Student: The target is a NifU family Fe-S cluster assembly protein from the SUF system of Thalassomonas. Its binding site is mostly helical, with contributions from loops and a strand.

The target sequence is: MVTDKKQAMLYQQALLQHHKNPVGFNEAISFSHQARGSNAACGDEITLQLAYADDTIKAVAFSGDSCAICRASASILCQQLPGATAKQADEQMMDILAGLDGQQVFPQEAEALMAVSQYPVRKQCALLPWTALKEIIPQLLARTNTESNTESHAEENSENPQEKN

The starting minibinder, 66 residues long, is: SRERRRRIVRELAAADKPEIFRILRELRAEGFTFREIQRLLNEVADRGDDEGAARAFFAFFEFEQQ

Predicted structure:
């Protein structure tokens, strides 16, 4: 119990540090993918931008009018995802969503989000960047599959237009 | 009003939880919305230490769900 209270305070302080010095906030990047999210319950709005190349995430940035918890959660996202493949990002996202849903413990890199687990309104704030990411991930996975299919489709016949003529 | 806002921010940064709740109740009685209170707390985070800011924010989160 005493250890739990000290750990809770450490998580709370870590979230406020992310709010104070948010990773990726209003950074200009040459993004390839973008998603918007909003949450009527807390009034937060976020735009998430992600640069994806060479089968990895190169950079992540976000903007929007958001509360401290949404900003801190987006900061954690922007800190963790660079360097990940689409599959790794999907796995991290699912772990965070499951942690916020109460189904499992958080990954170590996002343990600070435990601080909002008992506050339903703020839990929705923490979810928002990750639900925006959820809209991007399938596009990254589909791009990888498209590139594989393109390689296997090397030959084609063209019969038109000389067609004419 | 700016002077009062700065005084409230300093007070919230230094207060313990019972005092934070008292201040929040006074602000609500005066017509401050939860978003206006959140903006005051952002100033607490910008000017206070992390422990004081965390205490104020999480007391507010507890207050708003009451």
């Amino acid at each position: 119990m005493v250890t739990d209270k000290k750990q809770a305070m450490l998580y709370q302080q870590a979230l406020l540090q992310h709010h104070k010095n948010p990773v990726g906030f209003n950074e200009a990047i040459s993004f390839s993918h973008q998603a918007r999210g909003s949450n009527a319950a807390c009034g937060d709005e976020i735009t998430l931008q992600l640069a994806y190349a060479d089968d990895t995430i190169k950079a992540v940035a976000f903007s929007g009018d958001s509360c401290a918890i949404c900003r801190a959660s987006a900061s954690i996202l922007c800190q963790q995802l660079p360097g990940a493949t689409a599959k790794q990002a999907d796995e991290q996202m699912m772990d965070i969503l499951a942690g916020l849903d109460g189904q499992q413990v958080f990954p170590q890199e996002a343990e600070a989000l435990m601080a909002v687990s008992q506050y339903p309104v703020r839990k929705q704030c923490a979810l928002l960047p990750w639900t925006a990411l959820k809209e991007i991930i399938p596009q990254l996975l589909a791009r990888t599959n498209t590139e594989s299919n393109t390689e296997s489709h090397a030959e084609e016949n063209s019969e038109n237009p000389q067609e004419k003529n | 009003s700016r002077e009062r806002r700065r005084r409230i921010v300093r007070e919230l940064a230094a207060a313990d939880k019972p005092e934070i709740f008292r201040i929040l109740r006074e602000l609500r009685a005066e017509g401050f919305t939860f978003r206006e209170i959140q903006r005051l707390l952002n100033e607490v985070a910008d000017r206070g230490d992390d422990e004081g800011a965390a205490r104020a924010f999480f007391a507010f989160f507890e207050f708003e769900q009451q």

How do they meet?

Tutor: The binder's third and fourth helices face hydrophobic target residues such as Leu16, Ile69 and Tyr119, and charged ones such as Lys20, Asp65 and Arg122. All structures and effects on binding here are computed predictions, presumably reasonable guesses, rather than measurements. Each step is compared with the parent sequence, the best design so far.

Student: What happens with E62L?

Tutor: Binder Glu62, on helix 4, only grazes target Tyr119. The substitution is predicted to be very harmful. No reliable bound arrangement emerges, so contacts cannot explain the result.

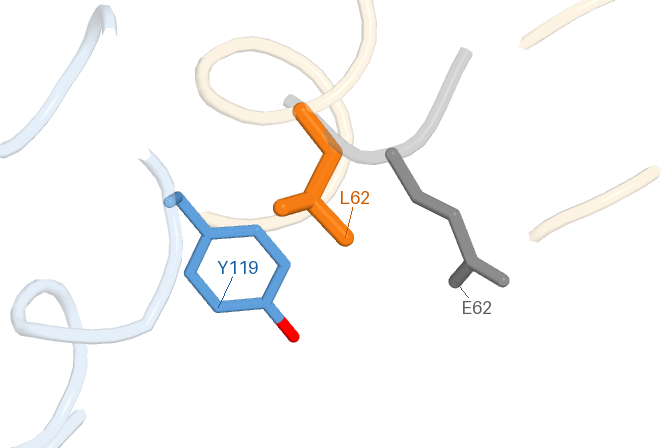
E62L is shown by target Tyr119, with the old side chain gray, the new one orange and target residues blue. Throughout, dashed lines are the polar contacts of just the one model drawn; some don't hold up in repeat predictions, and the text doesn't count them.

Student: And Q38D, on helix 3?

Tutor: Binder Gln38 rests against target Cys67 and hydrogen-bonds to Arg122. Predicted affinity rises, and Asp38 enters the parent sequence. It stays against Cys67 and forms a salt bridge with Arg122, while binder Arg39 pairs with target Asp44. A negative charge probably suits the target's arginine better than a neutral amide.

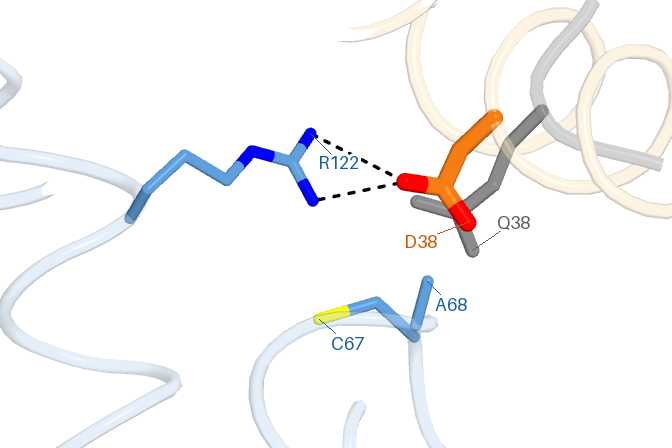
Q38D is shown with target Cys67, Ala68 and Arg122.

Student: What about F61M?

Tutor: Binder Phe61, on helix 4, nestles against target Ile69, Tyr119 and Arg122. Methionine is expected to hurt. It keeps those partners and adds target Val116, but binder Arg39 loses target Asp44, and binder Glu64 loses target Val121. Those losses may outweigh the extra packing.

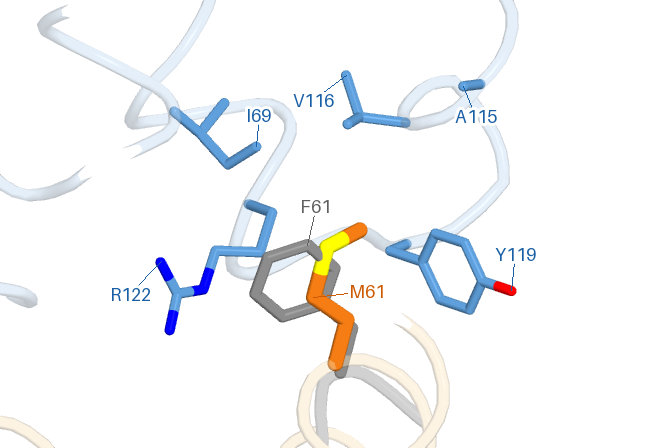
F61M is shown among target Ile69, Val116, Tyr119 and Arg122.

Student: How does E62Q fare?

Tutor: Binder Glu62 has just its glancing contact with target Tyr119. The change is predicted to be harmless, though it is not kept. Glutamine touches Tyr119 equally lightly, suggesting that the charge here is dispensable.

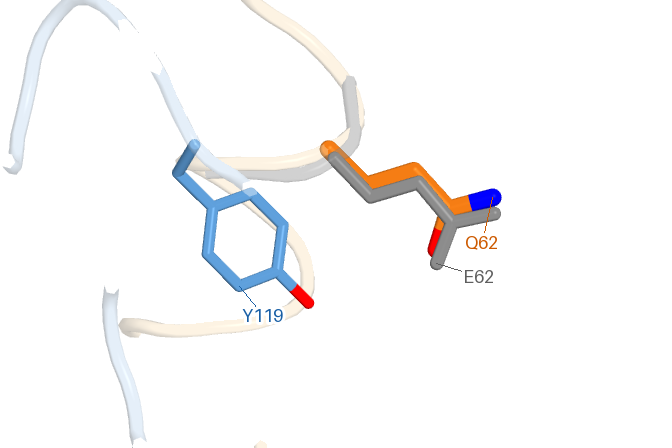
E62Q is shown beside target Tyr119.

Student: And E62F?

Tutor: This replaces the same glutamate at the fringe of target Tyr119. Predicted affinity falls sharply, and the binder cannot be placed with confidence. Since leucine behaves likewise while glutamine is tolerated, the position seems to need a polar side chain, perhaps because it faces water.

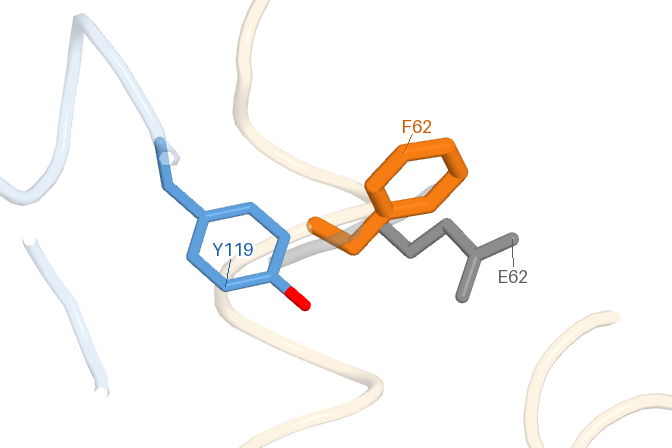
E62F is shown next to target Tyr119.

Student: What does A54E do?

Tutor: Binder Ala54, on helix 4, lightly brushes target Gln12 and Leu16. Predicted affinity is lower with glutamate. It presses more closely on both, and binder Asn42 gains a hydrogen bond to target His19, but holding a charge against leucine may cost more than these contacts return.

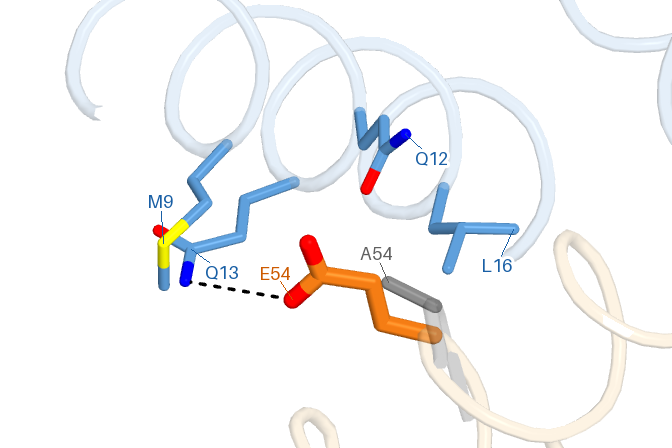
A54E is shown with target Met9, Gln12, Gln13 and Leu16.

Student: What about F61D?

Tutor: The binder's ring lies against target Ile69, Tyr119 and Arg122. Predicted affinity is about unchanged, and the parent sequence keeps Phe61. Aspartate gives up Ile69, retains the others and forms a salt bridge with Arg122, while binder Glu64 loses its own bridge to that arginine. The new pairing, with shifts elsewhere, may compensate for the missing ring in a way methionine cannot.

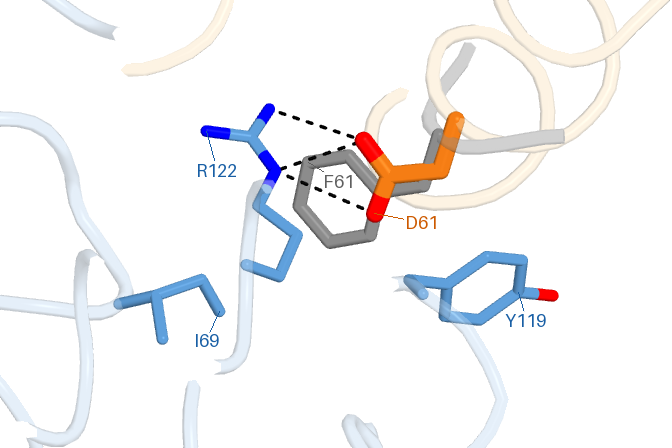
F61D is shown among target Ile69, Tyr119 and Arg122.

Student: And Q65D, near the end of helix 4?

Tutor: Binder Gln65 leans on target Tyr119 and Pro120. This step is expected neither to help nor to hurt, so glutamine stays. The aspartate contacts target Tyr119 and Val121, hydrogen-bonds to the Val121 backbone and pairs with Arg122. However, binder Asp38 loses its bridge to Arg122, and binder Arg39 its bridge to target Asp44, so gains and losses plausibly cancel.

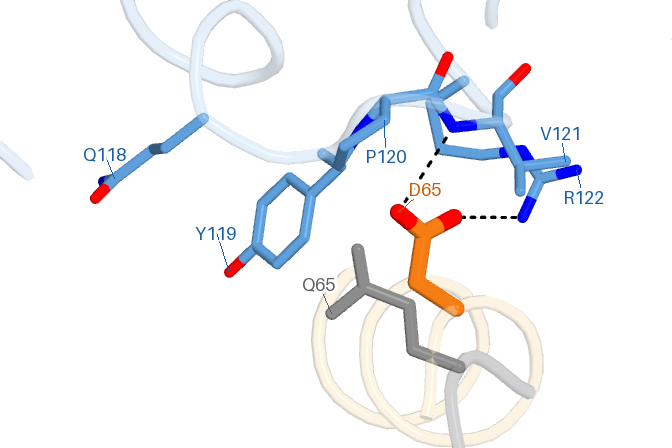
Q65D is shown with target Tyr119, Pro120, Val121 and Arg122.

Student: What follows from D38M?

Tutor: Binder Asp38 touches target Cys67 and pairs with Arg122. Replacing it is predicted to be harmful. Methionine merely skims target Ala68, and the bridge from binder Arg39 to target Asp44 also disappears. This supports the idea that position 38 benefits from a negative charge.

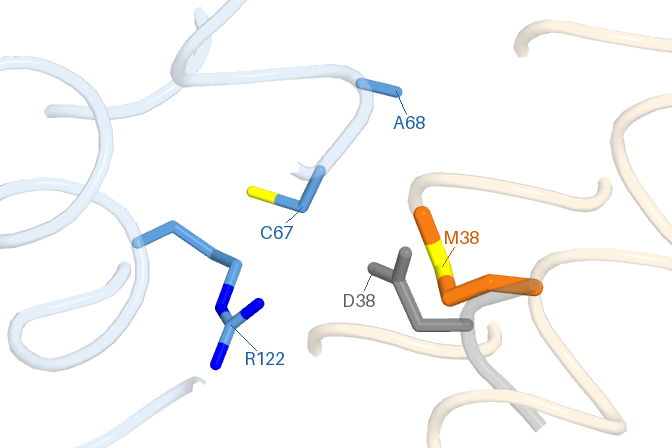
D38M is shown by target Cys67, Ala68 and Arg122.

Student: How about E64L?

Tutor: Binder Glu64, on helix 4, lies against target Val121 and forms a salt bridge with Arg122. Predicted affinity is much lower with leucine, which still touches Arg122 but cannot complement its charge. F61D also breaks this bridge but supplies a replacement, which may explain the difference.

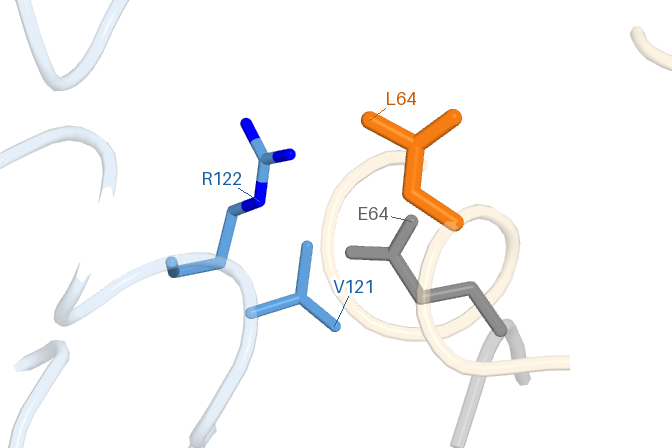
E64L is shown with target Val121 and Arg122.

Student: What does A53M change?

Tutor: Binder Ala53, on helix 4, scarcely reaches target Leu16. Methionine is predicted to be harmless, but is not carried forward. Both it and binder Phe58 now settle against Leu16, while binder Glu64 loses target Val121, apparently for no net benefit.

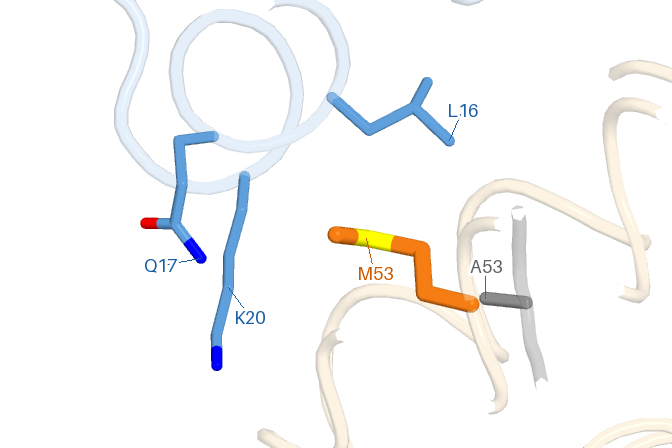
A53M is shown near target Leu16, Gln17 and Lys20.

Student: And A53L?

Tutor: Starting again from alanine's faint contact with target Leu16, predicted affinity holds about level, and Ala53 stays. Leucine's contact is just as faint, although binder Phe58 again reaches Leu16. The position seems to have room for bulk without rewarding it.

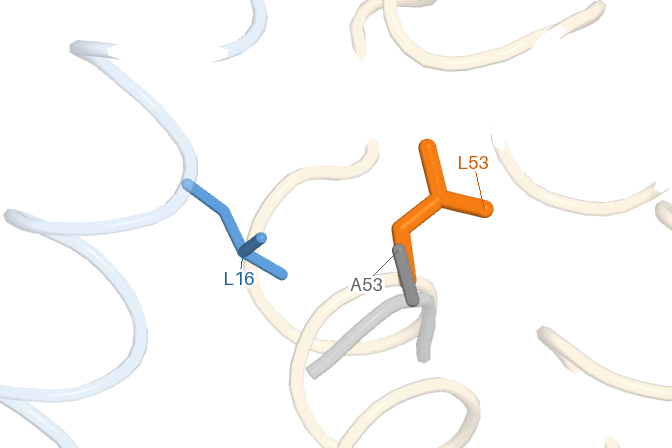
A53L is shown beside target Leu16.

Student: What happens with N42Y?

Tutor: Binder Asn42, on helix 3, sits against target His19. Tyrosine is predicted to be helpful and joins the parent sequence. It covers target His19, Cys67 and Ala68 and hydrogen-bonds to the backbone of Ser66 and Ala68. Its longer reach probably outweighs the lost bridge between binder Arg39 and target Asp44.

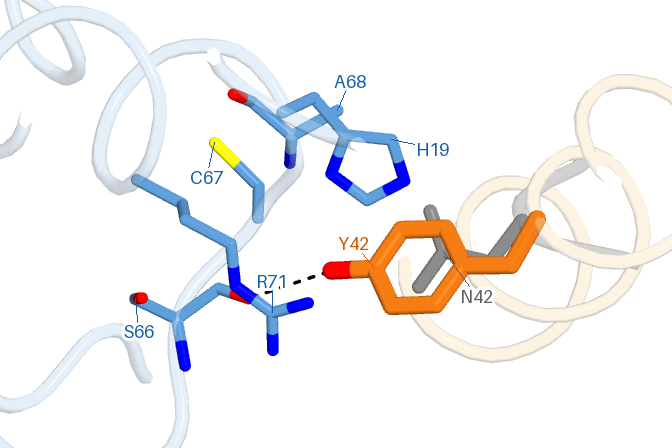
N42Y is shown with target His19, Ser66, Cys67 and Ala68.

Student: How does A53P fare?

Tutor: Binder Ala53 still only brushes target Leu16. Proline is expected to hurt. Its contact with Leu16 is similarly marginal, and binder Ala45 and Ala54 even gain interactions, so contacts do not explain the drop. Proline lacks a backbone amide hydrogen and may disturb helix 4.

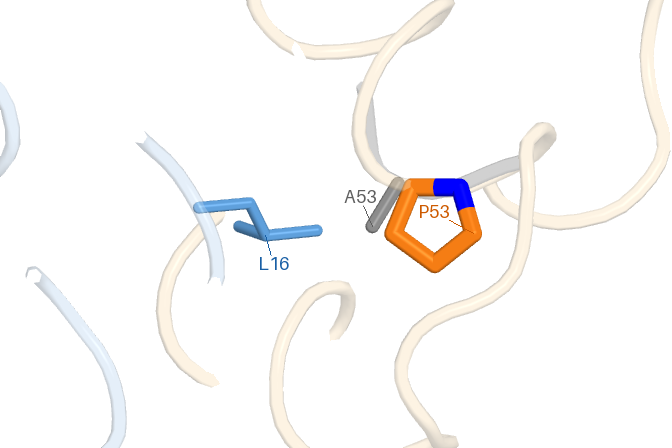
A53P is shown next to target Leu16.

Student: What about F61W?

Tutor: Binder Phe61 remains against target Ile69, Tyr119 and Arg122. With tryptophan, predicted affinity falls steeply. The larger ring keeps Ile69 and Tyr119 and reaches target Leu15, but leaves Arg122. Binder Asp38 also loses its bridge to Arg122, and binder Phe58 loses target Val116. The bulk probably pushes neighboring parts of the interface out of place.

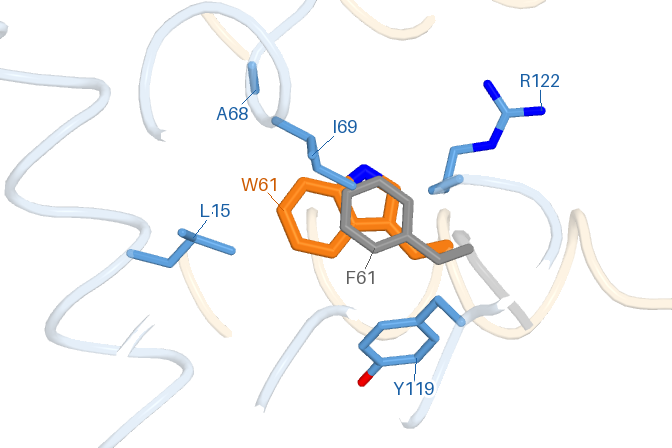
F61W is shown among target Leu15, Ile69, Tyr119 and Arg122.

Student: And Y42E?

Tutor: Binder Tyr42 spans target His19, Cys67 and Ala68, with hydrogen bonds to the Ser66 and Ala68 backbone. Predicted affinity is higher with glutamate, which is kept. It retains His19 and forms a salt bridge with target Arg71. Binder Arg39 now hydrogen-bonds to the Ser66 backbone, though it also approaches the like-charged Arg71. The new charge pairing appears to be worth more than the ring's contacts.

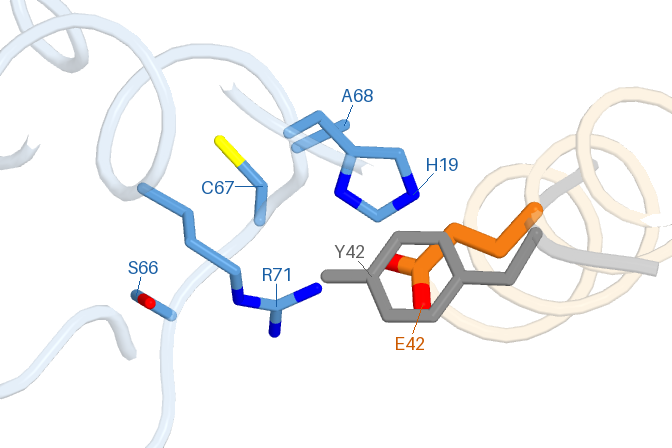
Y42E is shown with target His19, Ser66, Cys67, Ala68 and Arg71.

Student: Which design comes out best overall?

Tutor: The one carrying Q38D and N42E relative to the start. Its predicted affinity is far higher, and its interface is modelled with confidence.

Its sequence is: SRERRRRIVRELAAADKPEIFRILRELRAEGFTFREIDRLLEEVADRGDDEGAARAFFAFFEFEQQ

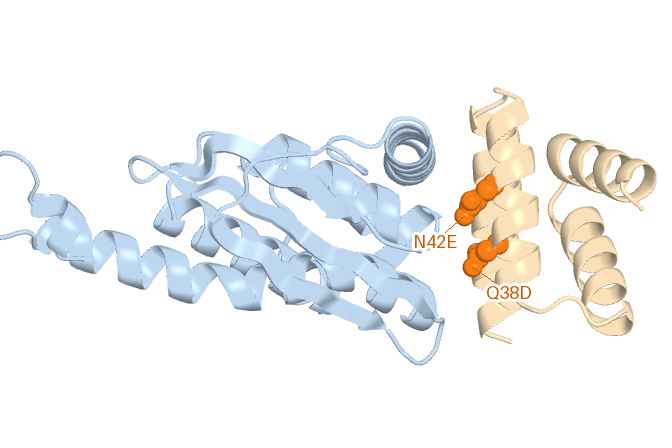
The whole final complex is shown with the target pale blue, the binder pale orange and the side chains changed by Q38D and N42E as orange spheres.

Student: So what does this target want from a binder?

Tutor: The predictions favor a hydrophobic center bordered by complementary charges. Binder Phe57 covers target Leu16 and Ala68, binder Phe58 covers target Val116 and Tyr119, and binder Phe61 covers target Ile69 and Tyr119. Of these, only position 61 is varied, and it accepts aspartate about as well as phenylalanine.

Acidic side chains are favored facing the target's arginines: binder Asp38 and Glu64 at Arg122, and binder Glu42 at Arg71. Binder Asp50 also pairs with target Lys20, and binder Arg35 and Arg39 with target Asp65, although no substitution tests them.

On the binder, the predictions favor keeping position 62 polar and position 54 as alanine rather than glutamate. They argue against methionine or tryptophan at 61, proline at 53, and hydrophobic replacements for the acids at 38 and 64.